A binder for this site on TagF, a type VI secretion system-associated protein from Alphaproteobacteria, faced a mixed chemical problem. The surface combined an exposed strand edge, aromatic and aliphatic side chains, and a helical stretch bearing arginines and histidines. All statements here about structure and binding come from computational predictions, not measurements.

Target sequence: MPDAAVILPGFFGKLPAMGDFVTRGLTASFVGPWDRWITRHLVHRFSEGSVSAHLALRFILGPEAFGPMTGVVMASADRAGRRFPLTIAAAPPIASTDIATLAADWPEALEAAGKSASDGAMDGDGLAARLVAPP

Starting binder, a 74-residue minibinder: QSGIFPVDGVKVQAKSSNPMDMVLILLQFIENTEDKEERKELIKELKKYSKKLSKKEKKKVKKALKKILKKVNQ

Predicted structure:
Amino acid sequence: MPDAAVILPGFFGKLPAMGDFVTRGLTASFVGPWDRWITRHLVHRFSEGSVSAHLALRFILGPEAFGPMTGVVMASADRAGRRFPLTIAAAPPIASTDIATLAADWPEALEAAGKSASDGAMDGDGLAARLVAPP
Amino acid sequence: QSGIFPVDGVKVQAKSSNPMDMVLILLQFIENTEDKEERKELIKELKKYSKKLSKKEKKKVKKALKKILKKVNQ
């Protein structure tokens, strides 16, 4: 990783092109609490396969929680079909800490990249190549 | 505008062309959040998406919500 900071979005979860969990470009100080949050609130529905494969949620965490972080989370699975959500996230720039200032195009781009990965069209290197920094 | 709602310190905005997806996720949020004010906002969001469901689906959702609320209010 060329920088320690989150200059580009990172990701955490499962992709059909990968054999197990991936974590890239996200710190443990985010991933730990985030894993607990998604396990409490999302994994049951996403693991059942009851929600569509392309359901995506946009999220924002403030520094008063375990942020600042913003991104998307969606249904996914690994190569063996074991379901677990895919998260794509980045720290927002300081000048854009108000979520109302983030362009809708950026979260849409994350959703599109994540959908391709969660459909098996690309592996972790492919997903990383598609991600763009928040504006 | 369209709802950003808090779930245990995470502000969430959901978009789906399938309103049942939204209802299922919101039922899970309602069951697992501990904050009463957050739960009220989640129920408002649930009702919004439920309007897009069939009468039969609405009945199932109403029954599921009642069961959840009985459990969380014990």

The binder's second strand paired with the target's Arg58 and Ile60, while its first helix lay against the target's His41, Leu42 and Arg45. Each variant was made by editing the template, the best binder so far.

The first variant changed isoleucine 4 to lysine, valine 7 to tyrosine, glycine 9 to leucine and valine 10 to isoleucine, and was predicted to bind far worse. No reliable complex emerged. The two valines, one on each strand, had rested against the target's Trp37, so crowding there was plausible, although no single edit could be blamed.

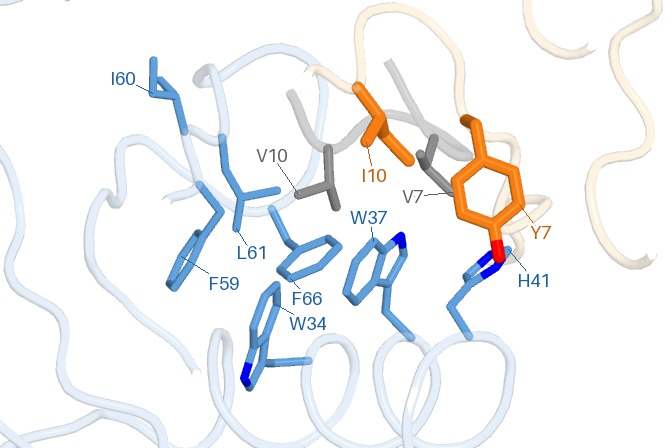
Valine 10 to isoleucine and valine 7 to tyrosine, overlaid on the earlier pose near target Trp37, with old side chains gray, new ones orange and target residues blue. The close-ups each come from a single predicted structure, whose polar contacts are dashed; the text counts only contacts that most of the models share.

Changing isoleucine 4 to leucine and phenylalanine 29 to leucine was predicted to be harmful. Leu4 found the target's Ile60, but on the first helix Leu29 touched only His41, where the phenylalanine had also reached Trp37 and Leu42. The smaller side chain probably filled this space less well.

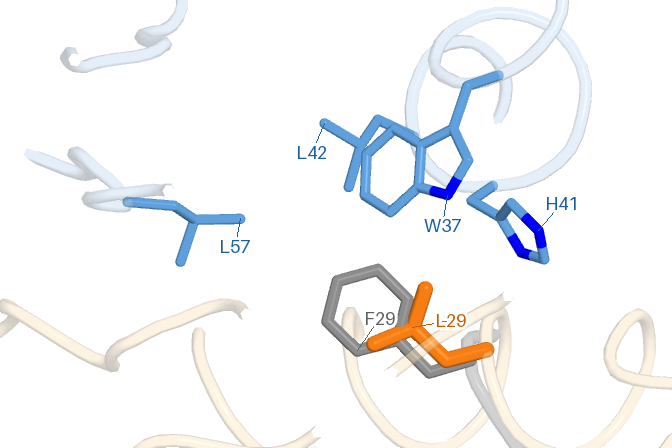
Phenylalanine 29 to leucine, with target Trp37, His41 and Leu42.

A variant with leucine 24 to arginine and glutamine 28 to lysine, both in the first helix, ranked lower. Arg24 gave up leucine's contacts with the target's Ser50 and Val51 and placed a positive charge beside Arg45, suggesting repulsion. Lys28 lay against His44, where the glutamine had met His41 and Arg45.

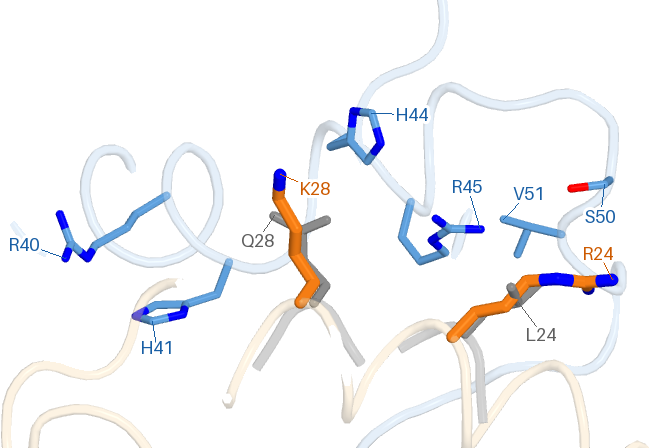
Glutamine 28 to lysine and leucine 24 to arginine, with target His44 and Arg45.

Valine 7 to methionine with asparagine 32 to alanine was predicted to bind far worse. Met7 kept the valine's partners, but Ala32 could not replace the hydrogen bond from the asparagine side chain to the backbone of the target's Arg40. The binder's Asp21 also lost its bonds to Ser52. These polar losses may have contributed.

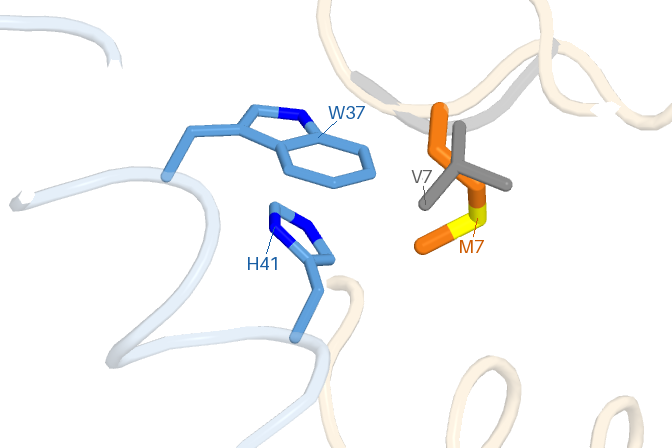
Valine 7 to methionine, with target Trp37 and His41.

Lysine 15 to arginine with glutamate 34 to lysine was predicted to bind better, and this variant became the template. On the second strand, Arg15 remained near the target's like-charged Arg58 but gained a salt bridge to Glu111 and a backbone bond to Ala56. In a loop, Lys34 merely leaned on Arg40, where the glutamate had formed a salt bridge. The firmer strand pairing may have outweighed that loss.

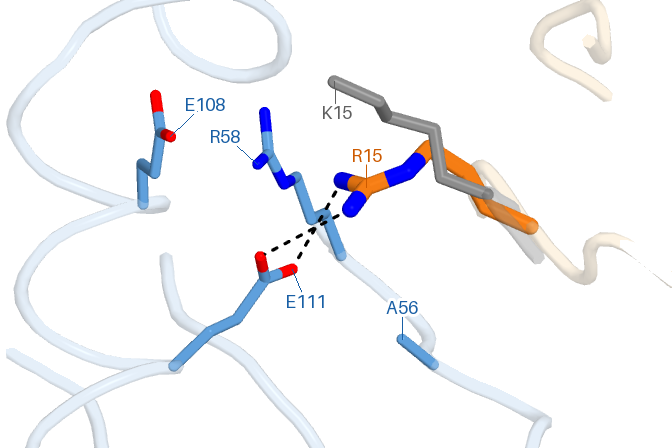
Lysine 15 to arginine, with target Ala56, Arg58 and Glu111.

Isoleucine 4 to alanine and valine 7 to alanine together ranked lower. Both first-strand positions shed hydrophobic contact: Ala4 no longer reached the target's Leu102, and Ala7 kept its backbone bond to Trp37 without packing against that ring or His41. A methyl group was probably too small at one or both.

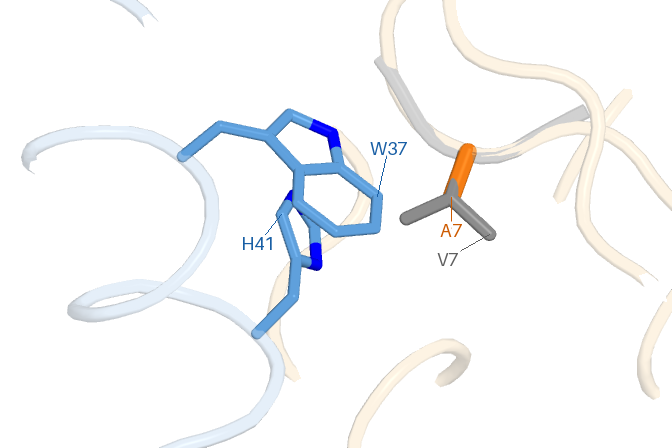
Valine 7 to alanine, with target Trp37 and His41.

Changing lysine 11 to arginine and glutamine 28 to aspartate was predicted to be helpful, and both edits entered the template. Arg11 retained the backbone pairing with the target's Ile60 and added packing against it. Asp28 exchanged contact with His44 for a salt bridge to Arg45, a natural partner for a carboxylate. Either could have supplied the gain.

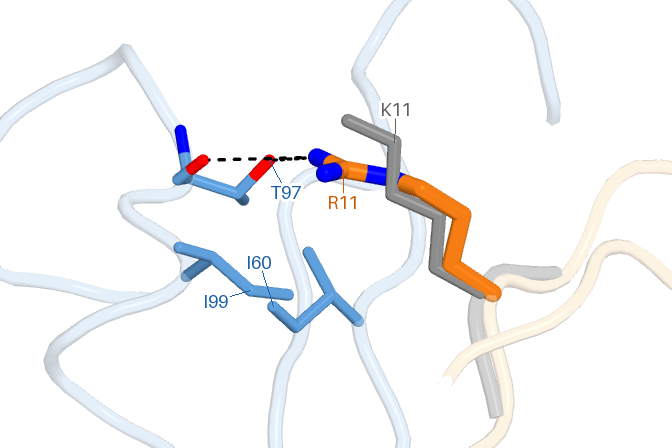
Lysine 11 to arginine, with target Ile60, Thr97 and Ile99.

Isoleucine 4 to phenylalanine with valine 10 to serine ranked about level, so the template stood. Ser10 still touched the target's Trp37 and met Leu61, but lost Trp34 and Phe59. Phe4 moved from Ile99 and Leu102 to Arg58, Ile60 and Ala100, perhaps compensating.

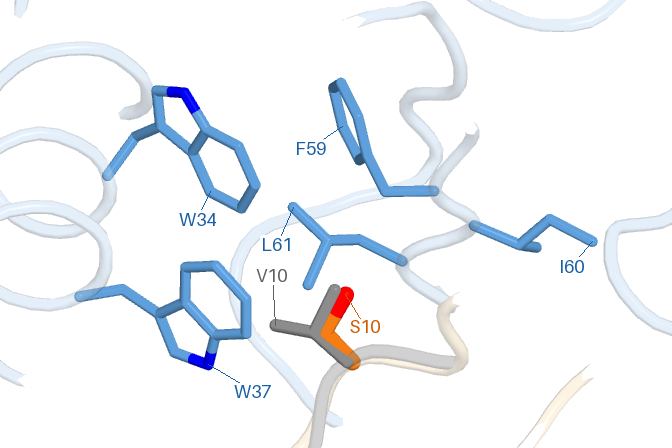
Valine 10 to serine, with target Trp34, Trp37 and Phe59.

Valine 10 to threonine, arginine 11 to isoleucine, aspartate 21 to glycine and leucine 24 to methionine were together predicted to be harmless, but were not kept. Threonine, shaped much like valine, preserved the aromatic contacts and added a hydrogen bond to the target's Trp37. Ile11 maintained the strand pairing, which runs through the backbone, and Met24 picked up the Val51 contact that Gly21 gave up.

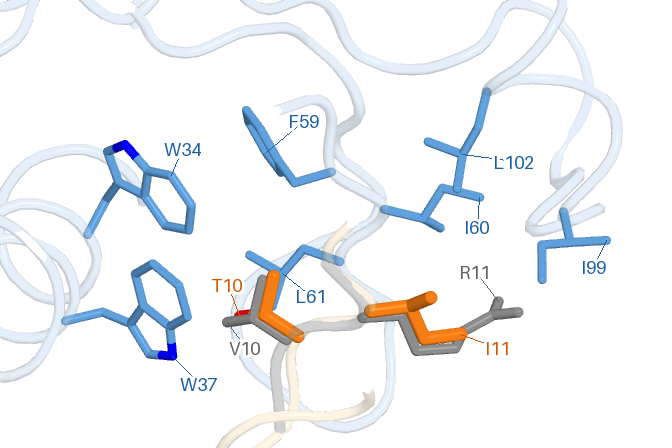
Valine 10 to threonine and arginine 11 to isoleucine, with target Trp37, Phe59 and Ile60.

The variant combining isoleucine 4 to glutamine, valine 7 to isoleucine, aspartate 21 to proline and methionine 22 to phenylalanine ranked far lower. Ile7 kept the valine's contacts and Phe22 reached the target's Leu57, but Gln4 lost its packing on Ile99 and Leu102. The binder's Asn32 and Lys34 also let go of Arg40, possibly because the edits at 21 and 22 shifted the first helix.

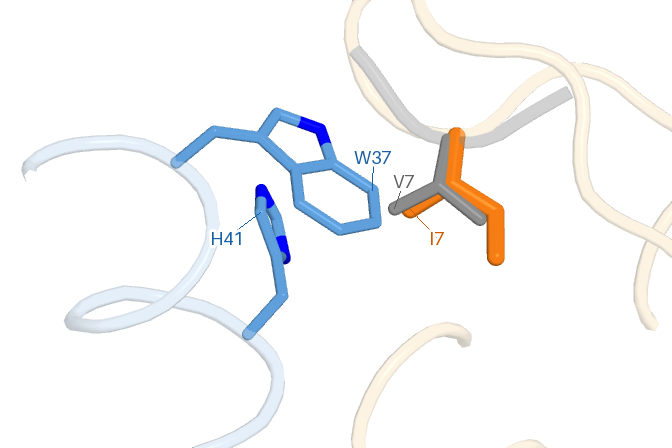
Valine 7 to isoleucine, with target Trp37 and His41.

Valine 10 to leucine with isoleucine 25 to threonine was predicted to bind worse. Leu10 added the target's Leu61 to its aromatic neighbors, while Thr25 only grazed Arg45 and Leu55, against which the isoleucine had packed. Lost hydrophobic surface on the helix, or extra bulk on the strand, could have accounted for it.

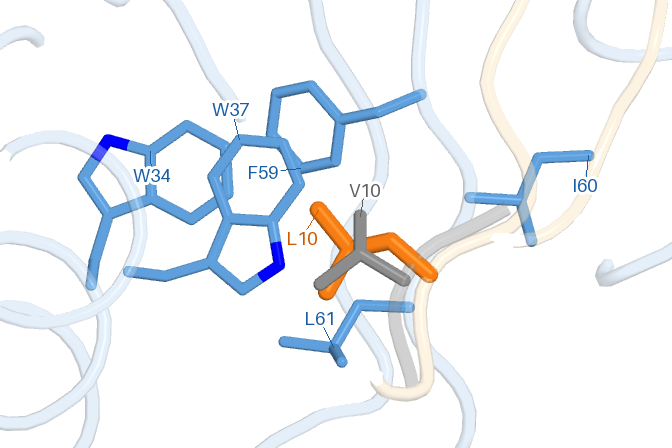
Valine 10 to leucine, with target Trp34, Trp37, Phe59 and Leu61.

Aspartate 28 to lysine with threonine 33 to serine left the ranking essentially unchanged and was not adopted. Lys28 traded the salt bridge with the target's Arg45 for contact with His44, and Ser33 in the loop had no lasting partner. The binder's Asp21 took over the bridge to Arg45, which may explain why the charge reversal was tolerated.

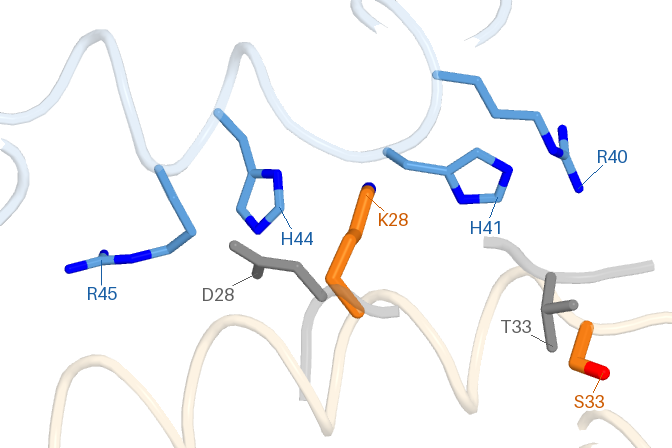
Aspartate 28 to lysine and threonine 33 to serine, with target His41, His44 and Arg45.

Changing valine 10 to phenylalanine and aspartate 21 to serine was predicted to be harmful. Phe10 extended to the target's Leu61 and Phe66, and Ser21 bonded to the Val51 backbone. Elsewhere, however, the binder's Ile4 lost Leu102 and its Ser16 lost Leu55, so the larger ring may have nudged the strands out of place.

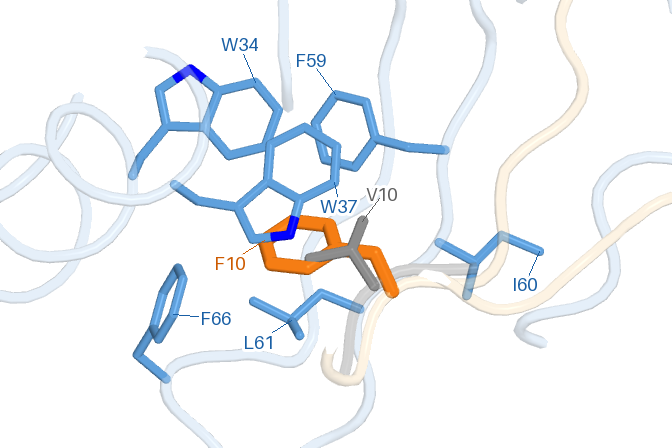
Valine 10 to phenylalanine, with target Trp37, Leu61 and Phe66.

Glutamine 13 to glutamate, serine 17 to lysine, asparagine 18 to tyrosine and threonine 33 to alanine together ranked higher and formed the next template. Glu13 kept its backbone pairing with the target's Arg58 and now packed against that residue and Ile99, bringing negative charge near the arginine. Loop positions 17 and 18, previously without steady partners, both met His54, and the Ala33 backbone bonded to Arg40. The gain could not be assigned to any one edit.

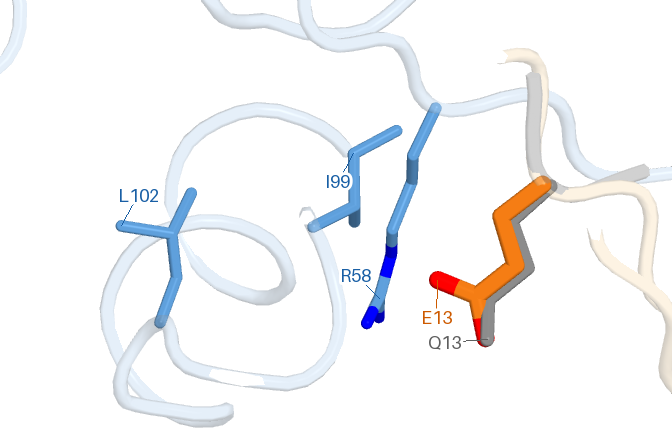
Glutamine 13 to glutamate, with target Arg58, Ile99 and Leu102.

A variant carrying valine 7 to histidine, valine 12 to tyrosine, arginine 15 to glutamine and asparagine 32 to tyrosine was predicted to bind far worse. Its position on the target was too uncertain to analyze. Rings had replaced compact side chains beside the target's Trp37 and Arg40, and glutamine could not form the salt bridge to Glu111. Any of these might have mattered.

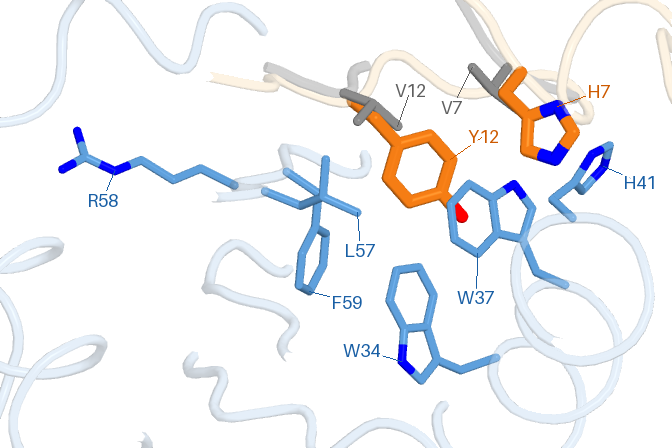
Valine 12 to tyrosine and valine 7 to histidine, overlaid on the earlier pose near target Trp37, His41 and Leu57.

Arginine 11 to isoleucine, valine 12 to tryptophan, isoleucine 25 to aspartate and lysine 34 to glutamine together ranked far lower. Trp12 reached beyond the target's Trp37 to Leu42, Leu57, Phe59 and Val73, while Ile11 lost a bond to Thr97. Asp25 paired with Arg45 as the binder's Asp28 released it, and Gln34 stayed peripheral. The tryptophan may have been too bulky, or the aspartate poorly suited to a partly hydrophobic spot.

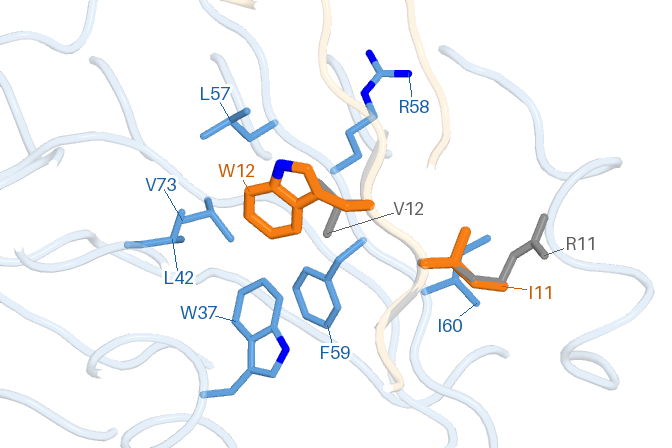
Valine 12 to tryptophan and arginine 11 to isoleucine, with target Trp37, Leu57 and Ile60.

Glycine 9 to phenylalanine, glutamate 13 to phenylalanine, arginine 15 to serine and leucine 24 to tyrosine were jointly predicted to be very harmful. With no dependable complex, the cause remained uncertain. The edits removed the charges facing the target's Arg58 and Glu111 and put a ring in place of a loop glycine that may have been needed for the turn.

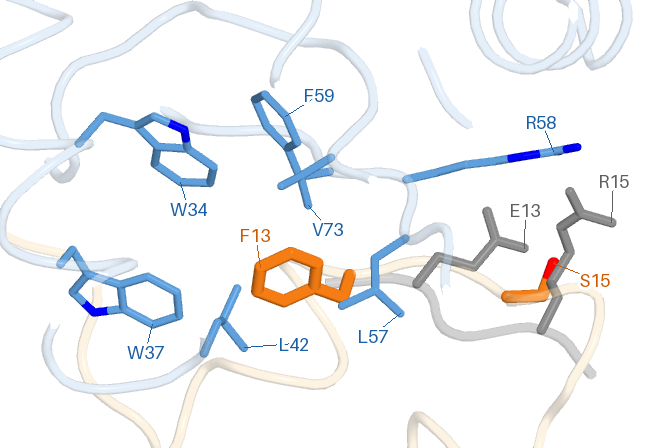
Glutamate 13 to phenylalanine and arginine 15 to serine, with target Leu57, Arg58 and Phe59.

The best design was therefore the template carrying Arg11, Glu13, Arg15, Lys17, Tyr18, Asp28, Ala33 and Lys34. It was predicted, with a confidently modelled interface, to bind far better than the starting binder.

Final binder: QSGIFPVDGVRVEARSKYPMDMVLILLDFIENAKDKEERKELIKELKKYSKKLSKKEKKKVKKALKKILKKVNQ

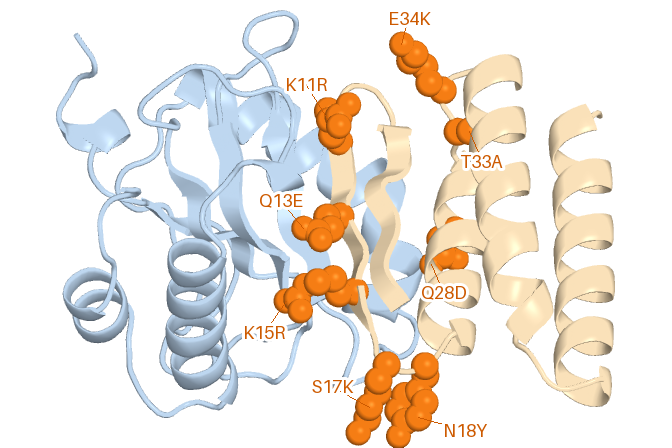
The final complex, with the target pale blue, the binder pale orange and side chains that differ from the start as orange spheres.

Although no edit was tested alone, the predictions favored backbone pairing of binder positions 11, 13 and 15 with the target's Ile60, Arg58 and Ala56. They favored arginine at 15 for Glu111, an acid at 13 beside Arg58, an acid at 28 or nearby for Arg45, and longer side chains at 17 and 18 against His54. Around the target's Trp37, they favored valine at 7 and 12 and a small side chain at 10. The binder's helix fared best with Ile25, with Phe29 against His41 and Leu42, and with Asn32 bonded to Arg40. The features to avoid, as predicted, were added bulk at 7, 9, 10 and 12, alanine at 7, polar residues at 25 and a positive charge at 24 beside the target's Arg45.